Side-chain swaps in a nanobody against the molybdopterin synthase sulfur carrier subunit

This site on the molybdopterin synthase sulfur carrier subunit poses a mixed chemical problem. Nonpolar side chains on its strands and loops lie beside charged residues and exposed backbone, so a binder has to cover greasy surface without leaving polar groups unpaired.

Target sequence: MVEVRYFAGAADAAGTSAETLDATPDITVGELKALLSARHGARLAPVLDVAVFLVGDEMIRDDARTVGPRVDVLPPFAGG

Starting nanobody: QVQLQESGGGLVQPGGSLRLSCAASGSDISIAYVGWYRQAPGKQREPVAISFSEDLLDYAEPVKGRFTISRDNAQNKVYLQMNSLKPEDTAVYYCWLLDSDTETPSWGQGTQVTVSS

The two are predicted to dock like this:
Amino acid sequence: MVEVRYFAGAADAAGTSAETLDATPDITVGELKALLSARHGARLAPVLDVAVFLVGDEMIRDDARTVGPRVDVLPPFAGG
Amino acid sequence: QVQLQESGGGLVQPGGSLRLSCAASGSDISIAYVGWYRQAPGKQREPVAISFSEDLLDYAEPVKGRFTISRDNAQNKVYLQMNSLKPEDTAVYYCWLLDSDTETPSWGQGTQVTVSS
């Protein structure tokens, strides 16, 4: 089971602030993005492309990293 | 290096109000994500309110309409105004900061909020 929490625009796009996936915590961030995109469609997919992902307390920049039991989806840092 | 110090917790009756403050050093909050998490006894720490910018805020559903997060960028401080407090708001409240330069968030040491008759 993997818990996903969505913040701000990600929550709006997903239609929920949280959900639990019947997936092993061994999947990668890239695989998680694919599962969430398939579940939520075009509203969420582009948001996931730019989102900040926190796995536990760690910011993940590499889609090959495993997600573990909880992932937070935050908006991207403002550019300037 | 980033240090966060919370204040403003205490004991209050149901329906009361408290204002939490968090003083930050070692990071400029105007370009960081800042917010508040809480942890009740026997529960996991959970997000309460996060300010992603002055204009982009996120509140946990149980606190919407009762809590307001705000910033003072000049003093590098973050506030949480908590109104209409309920016993289920009883928890240790932690200030939280994430900037683009760090791999993990920074946490304060926490301030206790107790809502009880």

All structures and binding outcomes here are computational predictions, and none comes from an experiment. Residues are numbered sequentially along each chain, not by an antibody scheme.

In the starting design, which is the first running best, the binder's CDR1 places Tyr33 against target Leu74 and Phe77. Its CDR2 residues Ile50, Phe52, Leu56 and Asp58 gather around target Phe7, Ala8 and Pro75. Its CDR3 reaches from target Leu54 and Phe77 to the stretch between Asp57 and Arg61.

The first variant swaps Tyr33 to Ser, Asp58 to Glu and Leu98 to Trp, and scores far below the starting design. Tyr33 had hydrogen-bonded to the backbone of target Pro75, Pro76 and Phe77, Asp58 to that of Ala8, and Leu98 had rested on Leu54, Met59 and Phe77. The nanobody now docks differently: Ser33 meets target Pro46, Trp98 meets Pro46 and Asp49, and Glu58 reaches Phe77 and the Gly9 backbone. Shrinking one side chain while enlarging its partners plausibly spoils the original fit.

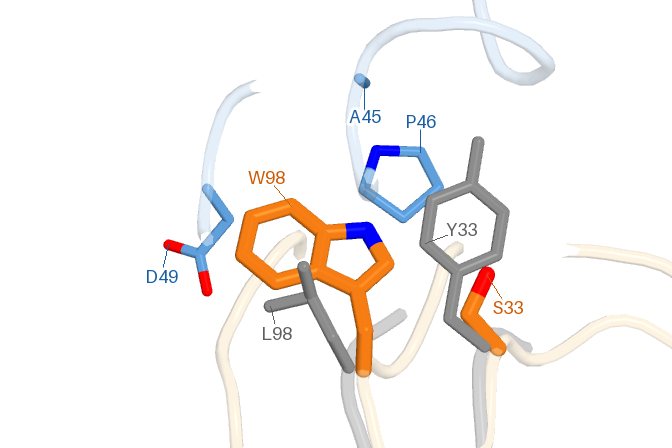
Leu98 to Trp and Tyr33 to Ser near target Ala45, Pro46 and Asp49, with the earlier binder overlaid on the variant's pose (old side chains gray, new ones orange, target residues blue). Only one of the repeated predictions is pictured each time, with dashes for its possible hydrogen bonds; a bond that most other predictions lack is treated as absent in the text.

Swapping Phe52 to Val, Asp58 to Ser and Thr102 to Arg gives a variant that ranks far worse, with no reliable docked arrangement. The Phe52 ring had spanned target Phe7, Ala8, Leu74 and Pro75, a reach that valine probably cannot match. Serine also shortens the side chain beside Ala8, while Thr102 had no lasting contact to lose.

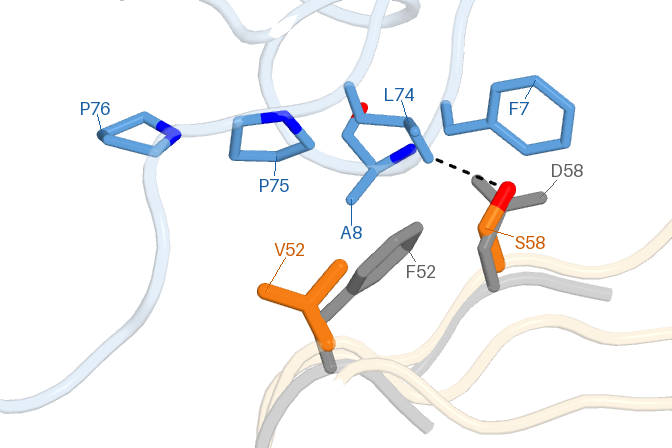
Phe52 to Val and Asp58 to Ser beside target Phe7, Ala8, Leu74 and Pro75.

With Phe52 to Asp, Leu56 to Ser and Leu98 to Asn, the nanobody is predicted to bind much more weakly, and its placement is uncertain. All three original residues covered nonpolar surface, Leu56 at target Ala8 and Pro75. Polar replacements would have to shed water there with little in return.

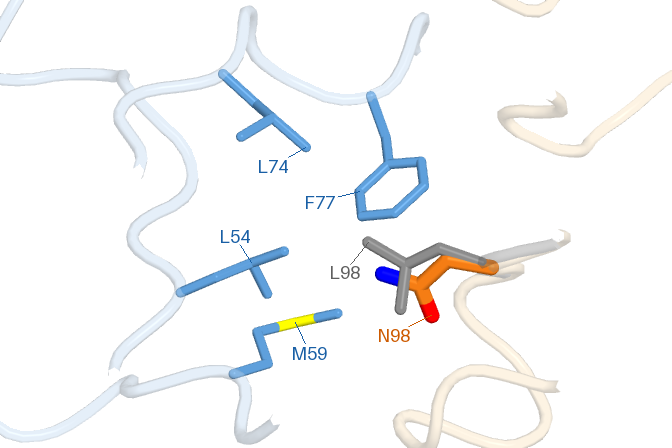
Leu98 to Asn overlaid on the earlier pose, with target Leu54, Met59, Leu74 and Phe77.

A variant combining Tyr33 to Trp, Asp58 to Phe and Ser100 to Phe scores far below the running best. It cannot be positioned with confidence. Tyr33 and Ser100 both lay against target Phe77, so larger rings may crowd that area, and Phe58 has no side-chain group to bond with the Ala8 backbone.

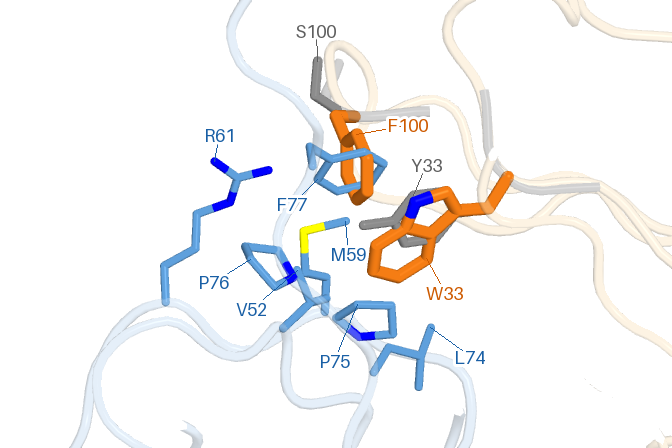
Tyr33 to Trp and Ser100 to Phe overlaid on the earlier pose, near target Met59, Arg61, Leu74 and Phe77.

Leu56 to Phe, Leu98 to Gly and Glu103 to Phe together rank far worse and yield no dependable complex. Glycine removes the side chain that covered target Leu54, Met59 and Phe77, which could leave a cavity. Glu103 had bonded to target Met59 through its backbone, so the effect of a ring there is harder to read.

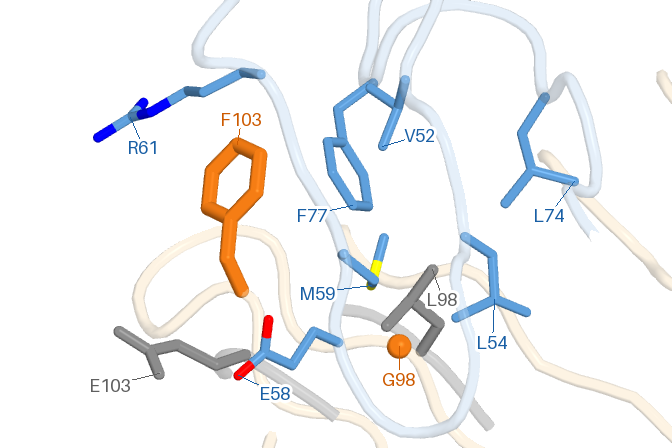
Glu103 to Phe and Leu98 to Gly near target Leu54, Met59, Arg61 and Phe77.

When Tyr33 goes to Arg, Asp58 to Pro and Thr104 to Leu, predicted binding is far weaker and no clear pose emerges. Arginine brings charge to the nonpolar target pair Leu74 and Phe77. Proline constrains the CDR2 backbone and cannot mimic aspartate's hydrogen bond, and leucine replaces a small polar neighbour of target Asp57. Any of these could contribute.

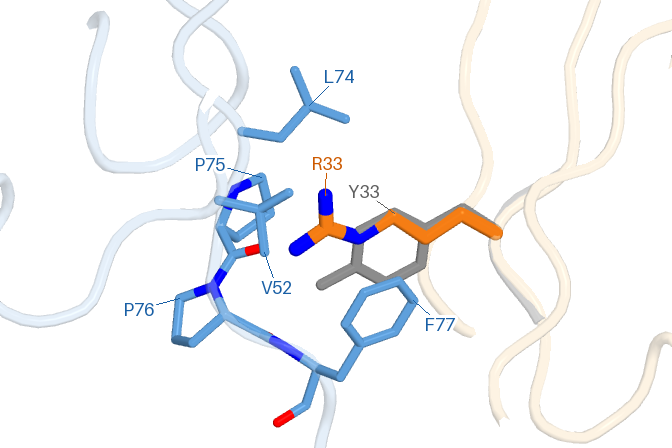
Tyr33 to Arg overlaid on the earlier pose, beside target Leu74, Pro75, Pro76 and Phe77.

The variant with Phe52 to Ile, Asp58 to Trp and Pro105 to Leu also scores far below the running best, without a trustworthy pose. Isoleucine stays hydrophobic but lacks the flat face that lay against target Phe7, suggesting that shape may matter too. Tryptophan adds considerable bulk nearby, and Leu105 alters the residue resting on target Asp57.

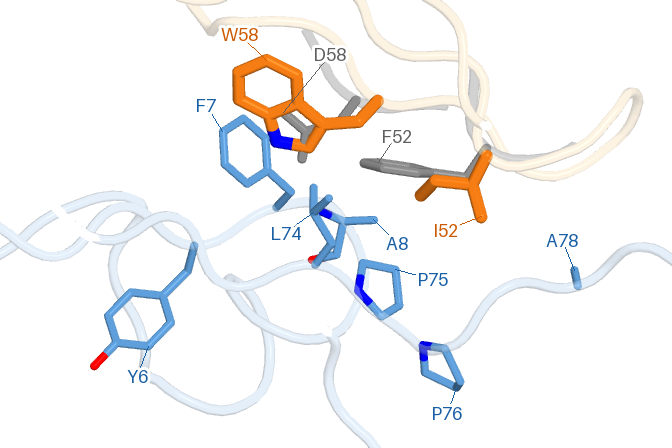
Phe52 to Ile and Asp58 to Trp beside target Phe7, Ala8, Leu74 and Pro75.

Tyr33 to Lys, Leu56 to Ile and Asp58 to Trp produce a design that ranks far worse. Its docking is unresolved. The swaps take a ring away from target Leu74 and Phe77, reshape the contact with Pro75 and again put a large ring where aspartate met Ala8. Their separate costs are unknown.

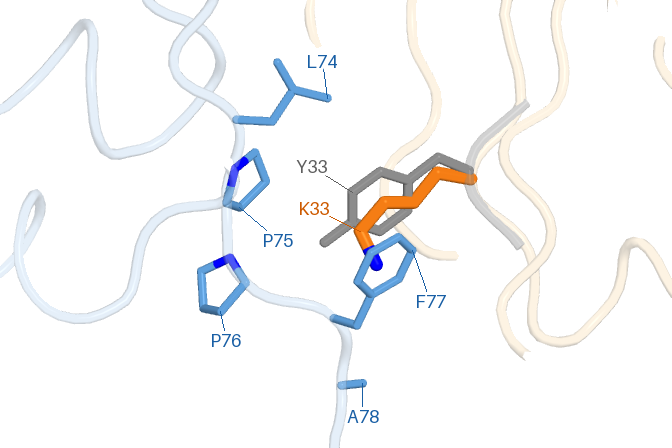
Tyr33 to Lys overlaid on the earlier pose, beside target Leu74, Pro75, Pro76 and Phe77.

Swapping Asp58 to Asn, Asp99 to Met and Thr102 to Tyr gives a variant predicted to bind more tightly, and it becomes the running best. Asparagine, nearly the same shape as aspartate, keeps the contact with target Phe7 and the bond to the Ala8 backbone. Met99 only grazes target Met59 and Phe77, as Asp99 did, Tyr102 now brushes Met59 and Arg61, and binder Thr104 leaves Asp57. These contacts do little to explain the gain, though removing negative charge near an acidic target loop may help.

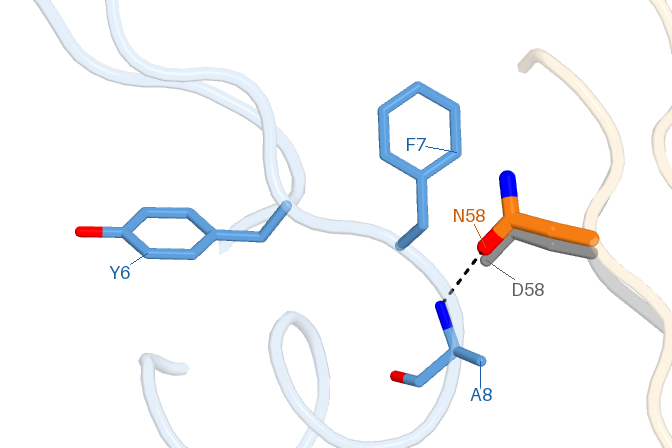
Asp58 to Asn beside target Tyr6, Phe7 and Ala8.

On this new background, Asn58 to Leu, Leu98 to Tyr and Tyr102 to Ile score far below the running best and leave the pose in doubt. Leucine resembles asparagine in size but cannot hydrogen-bond to target Ala8 through its side chain. Tyrosine may be too long for the space by target Met59 and Phe77, whereas position 102 had little contact at stake.

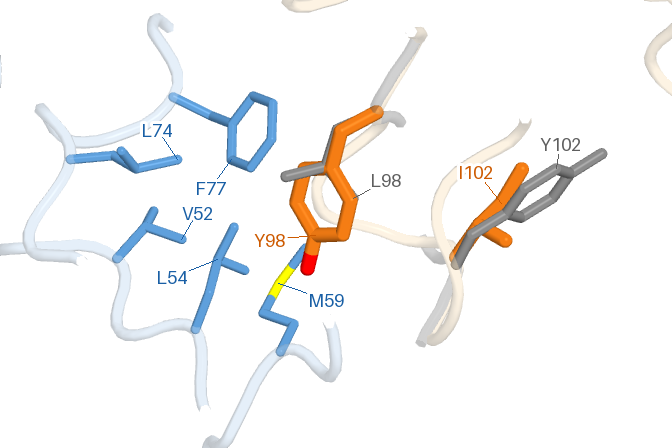
Leu98 to Tyr and Tyr102 to Ile overlaid on the earlier pose, near target Leu54, Met59 and Phe77.

Predicted binding is much weaker for Ile50 to Phe, Ser100 to Phe and Thr104 to His, a variant with no credible placement. Ile50 had touched target Phe7, Ser100 had touched Phe77 while its backbone bonded to Arg61, and Thr104 had rested on target Glu58. Each swap inserts a ring where a smaller residue already reached the target, so crowding is a reasonable inference.

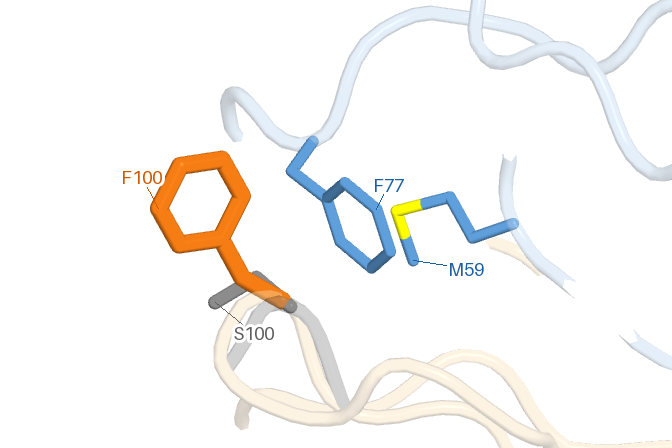
Ser100 to Phe beside target Met59 and Phe77.

A variant carrying Asn58 to Asp, Thr104 to Ile and Pro105 to Leu ranks far worse, and its binding geometry is undetermined. Aspartate at 58 was compatible with the starting pose, so suspicion falls more on the CDR3 swaps. They put larger greasy side chains beside target Asp57 and Glu58, whose carboxylates prefer water or polar partners.

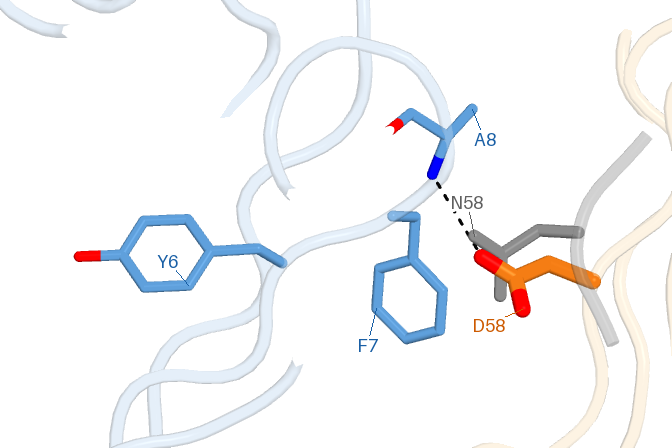
Asn58 to Asp beside target Tyr6, Phe7 and Ala8.

Phe52 to Tyr, Ser100 to Phe and Glu103 to Leu score far below the running best, again without a settled pose. Tyr52 adds a hydroxyl to the largely nonpolar patch around target Phe7 and Leu74, and Phe100 adds bulk by Phe77. Leu103 gives up a salt bridge to target Arg61, although it also removes a like-charge approach to target Glu58.

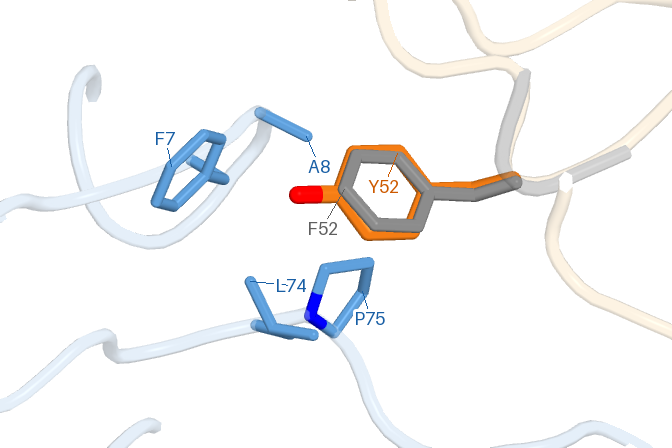
Phe52 to Tyr overlaid on the earlier pose, with target Phe7, Ala8, Leu74 and Pro75.

With Tyr33 to Phe, Asn58 to Asp and Pro105 to Ser, the design ranks better and takes over as the running best. Phe33 still lies on target Leu74 and Phe77 but loses tyrosine's bonds to the backbone, so those appear dispensable. Asp58 makes the same contacts as Asn58. Unlike proline, Ser105 has a backbone NH, and it forms a backbone-to-backbone bond with target Asp57. Binder Trp107 also bonds to Asp57, Thr104 returns to it, and Glu103 no longer sits close to target Glu58. Better pairing with this acidic loop may explain the gain, but no swap is tested alone.

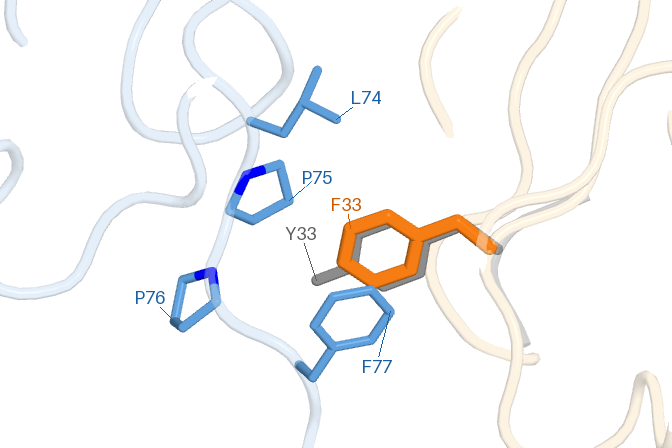
Tyr33 to Phe beside target Leu74, Pro75, Pro76 and Phe77.

The variant with Glu54 to Val, Met99 to Ser and Asp101 to Val scores above the running best and replaces it. Binder position 54 has no persistent contact before or after, position 99 still just skims target Met59 and Phe77, and Val101 drops a faint contact with Arg61. Elsewhere, binder Leu98 regains target Leu54 and Glu103 settles against Met59 and Arg61. Binder Pro47 leaves target Arg5, Thr104 eases away from Asp57, and Ser100 loses its bond to Arg61. The benefit seems indirect, perhaps arising from reduced negative charge or a repositioned CDR3.

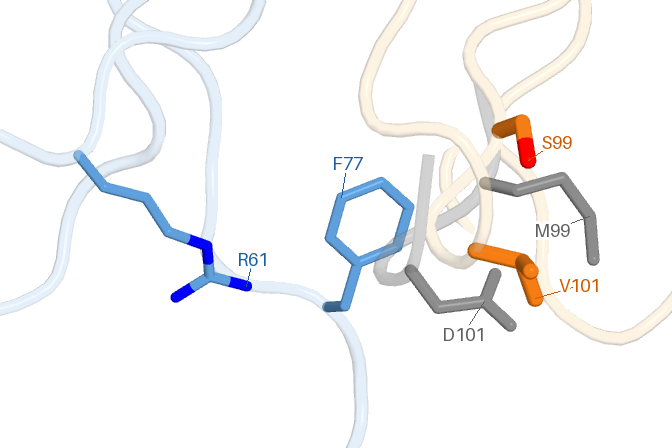
Met99 to Ser and Asp101 to Val near target Arg61 and Phe77.

Swapping Phe33 to Lys, Leu56 to Phe and Thr104 to Ser gives a variant predicted to bind more weakly. Lys33 touches target Phe77 and bonds to the backbone of Pro75 and Pro76, but loses Leu74, which binder Trp96 now meets. Phe56 keeps leucine's contacts with target Ala8 and Pro75, Ser104 remains marginal at Asp57, and Leu98 slips off Leu54. The new hydrogen bonds apparently do not repay the lost ring and altered packing.

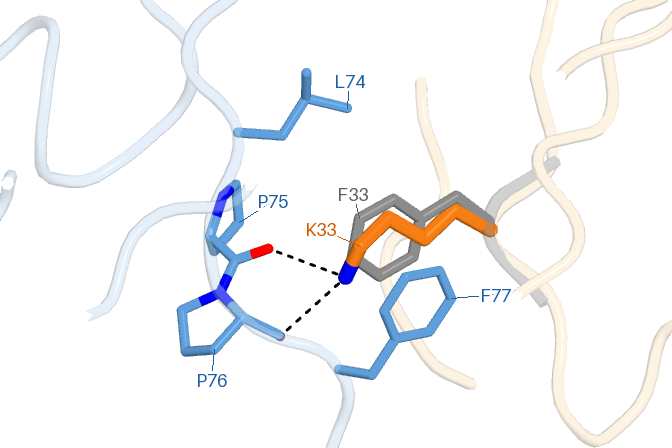
Phe33 to Lys beside target Leu74, Pro75, Pro76 and Phe77.

Phe52 to Met, Leu56 to Val and Leu98 to Gln rank far worse, with no convincing complex. Flexible methionine replaces the rigid ring at target Phe7, valine shortens the reach toward Pro75, and glutamine brings an amide to Leu54, Met59 and Phe77. Nonpolar packing probably suffers on both sides of the site.

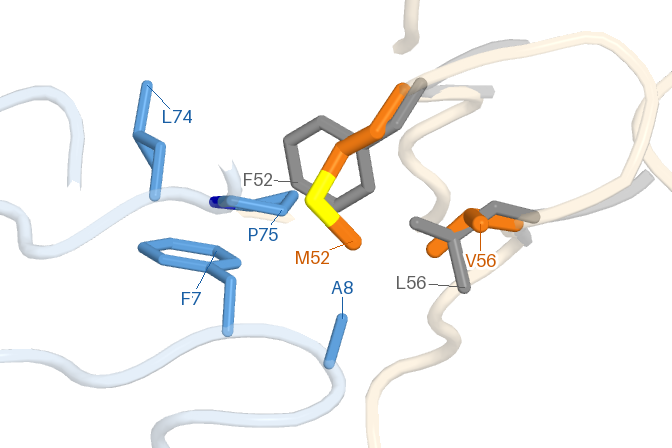
Phe52 to Met and Leu56 to Val overlaid on the earlier pose, with target Phe7, Ala8, Leu74 and Pro75.

A variant with Phe33 to Ile, Trp96 to Leu and Ser99 to Leu scores far below the running best and cannot be placed reliably. Isoleucine may cover target Leu74 and Phe77 less well than a flat ring does. Trp96 had only slight contact with target Leu54 and Leu74, but may support neighbouring binder side chains. Position 99 has already accommodated the comparably sized methionine.

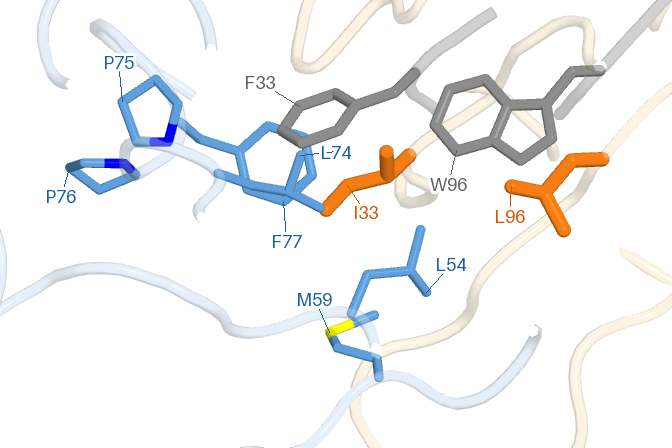
Phe33 to Ile and Trp96 to Leu near target Leu54, Met59, Leu74 and Phe77.

The best design overall is the variant that introduced Val54, Ser99 and Val101. It ranks far better than the start and has a confidently predicted interface. Its net swaps are Tyr33 to Phe, Glu54 to Val, Asp99 to Ser, Asp101 to Val, Thr102 to Tyr and Pro105 to Ser.

Final nanobody: QVQLQESGGGLVQPGGSLRLSCAASGSDISIAFVGWYRQAPGKQREPVAISFSVDLLDYAEPVKGRFTISRDNAQNKVYLQMNSLKPEDTAVYYCWLLSSVYETSSWGQGTQVTVSS

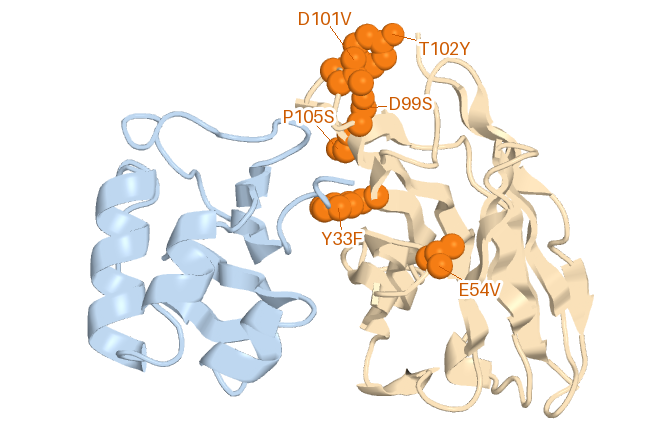
The whole final complex, with the target pale blue, the binder pale orange and side chains that differ from the start as orange spheres.

The predictions favor a binder that covers the target's nonpolar surface with closely fitting side chains. Phe52 spans target Phe7, Ala8, Leu74 and Pro75, supported by Pro47, Ile50 and Leu56. Position 33 suits Phe or Tyr against target Leu74 and Phe77, and Leu98 fits between Leu54, Met59 and Phe77. Position 58 suits Asp or Asn, compact residues able to bond to the target's Ala8 backbone.

At the polar edge, the favored binder pairs Glu103 with target Arg61 and the Met59 backbone, Ser105 and Trp107 with Asp57, and framework Gln44 with Arg70. Peripheral positions 54, 99, 101 and 102 offer room for change. The predictions argue against replacing Phe52 or Leu98, removing or enlarging the ring at 33, adding bulk at 58 or 100, and placing large greasy residues at 104 and 105 beside the acidic loop. Because every variant combines several swaps, these preferences are inferred from patterns and are not established for any single residue.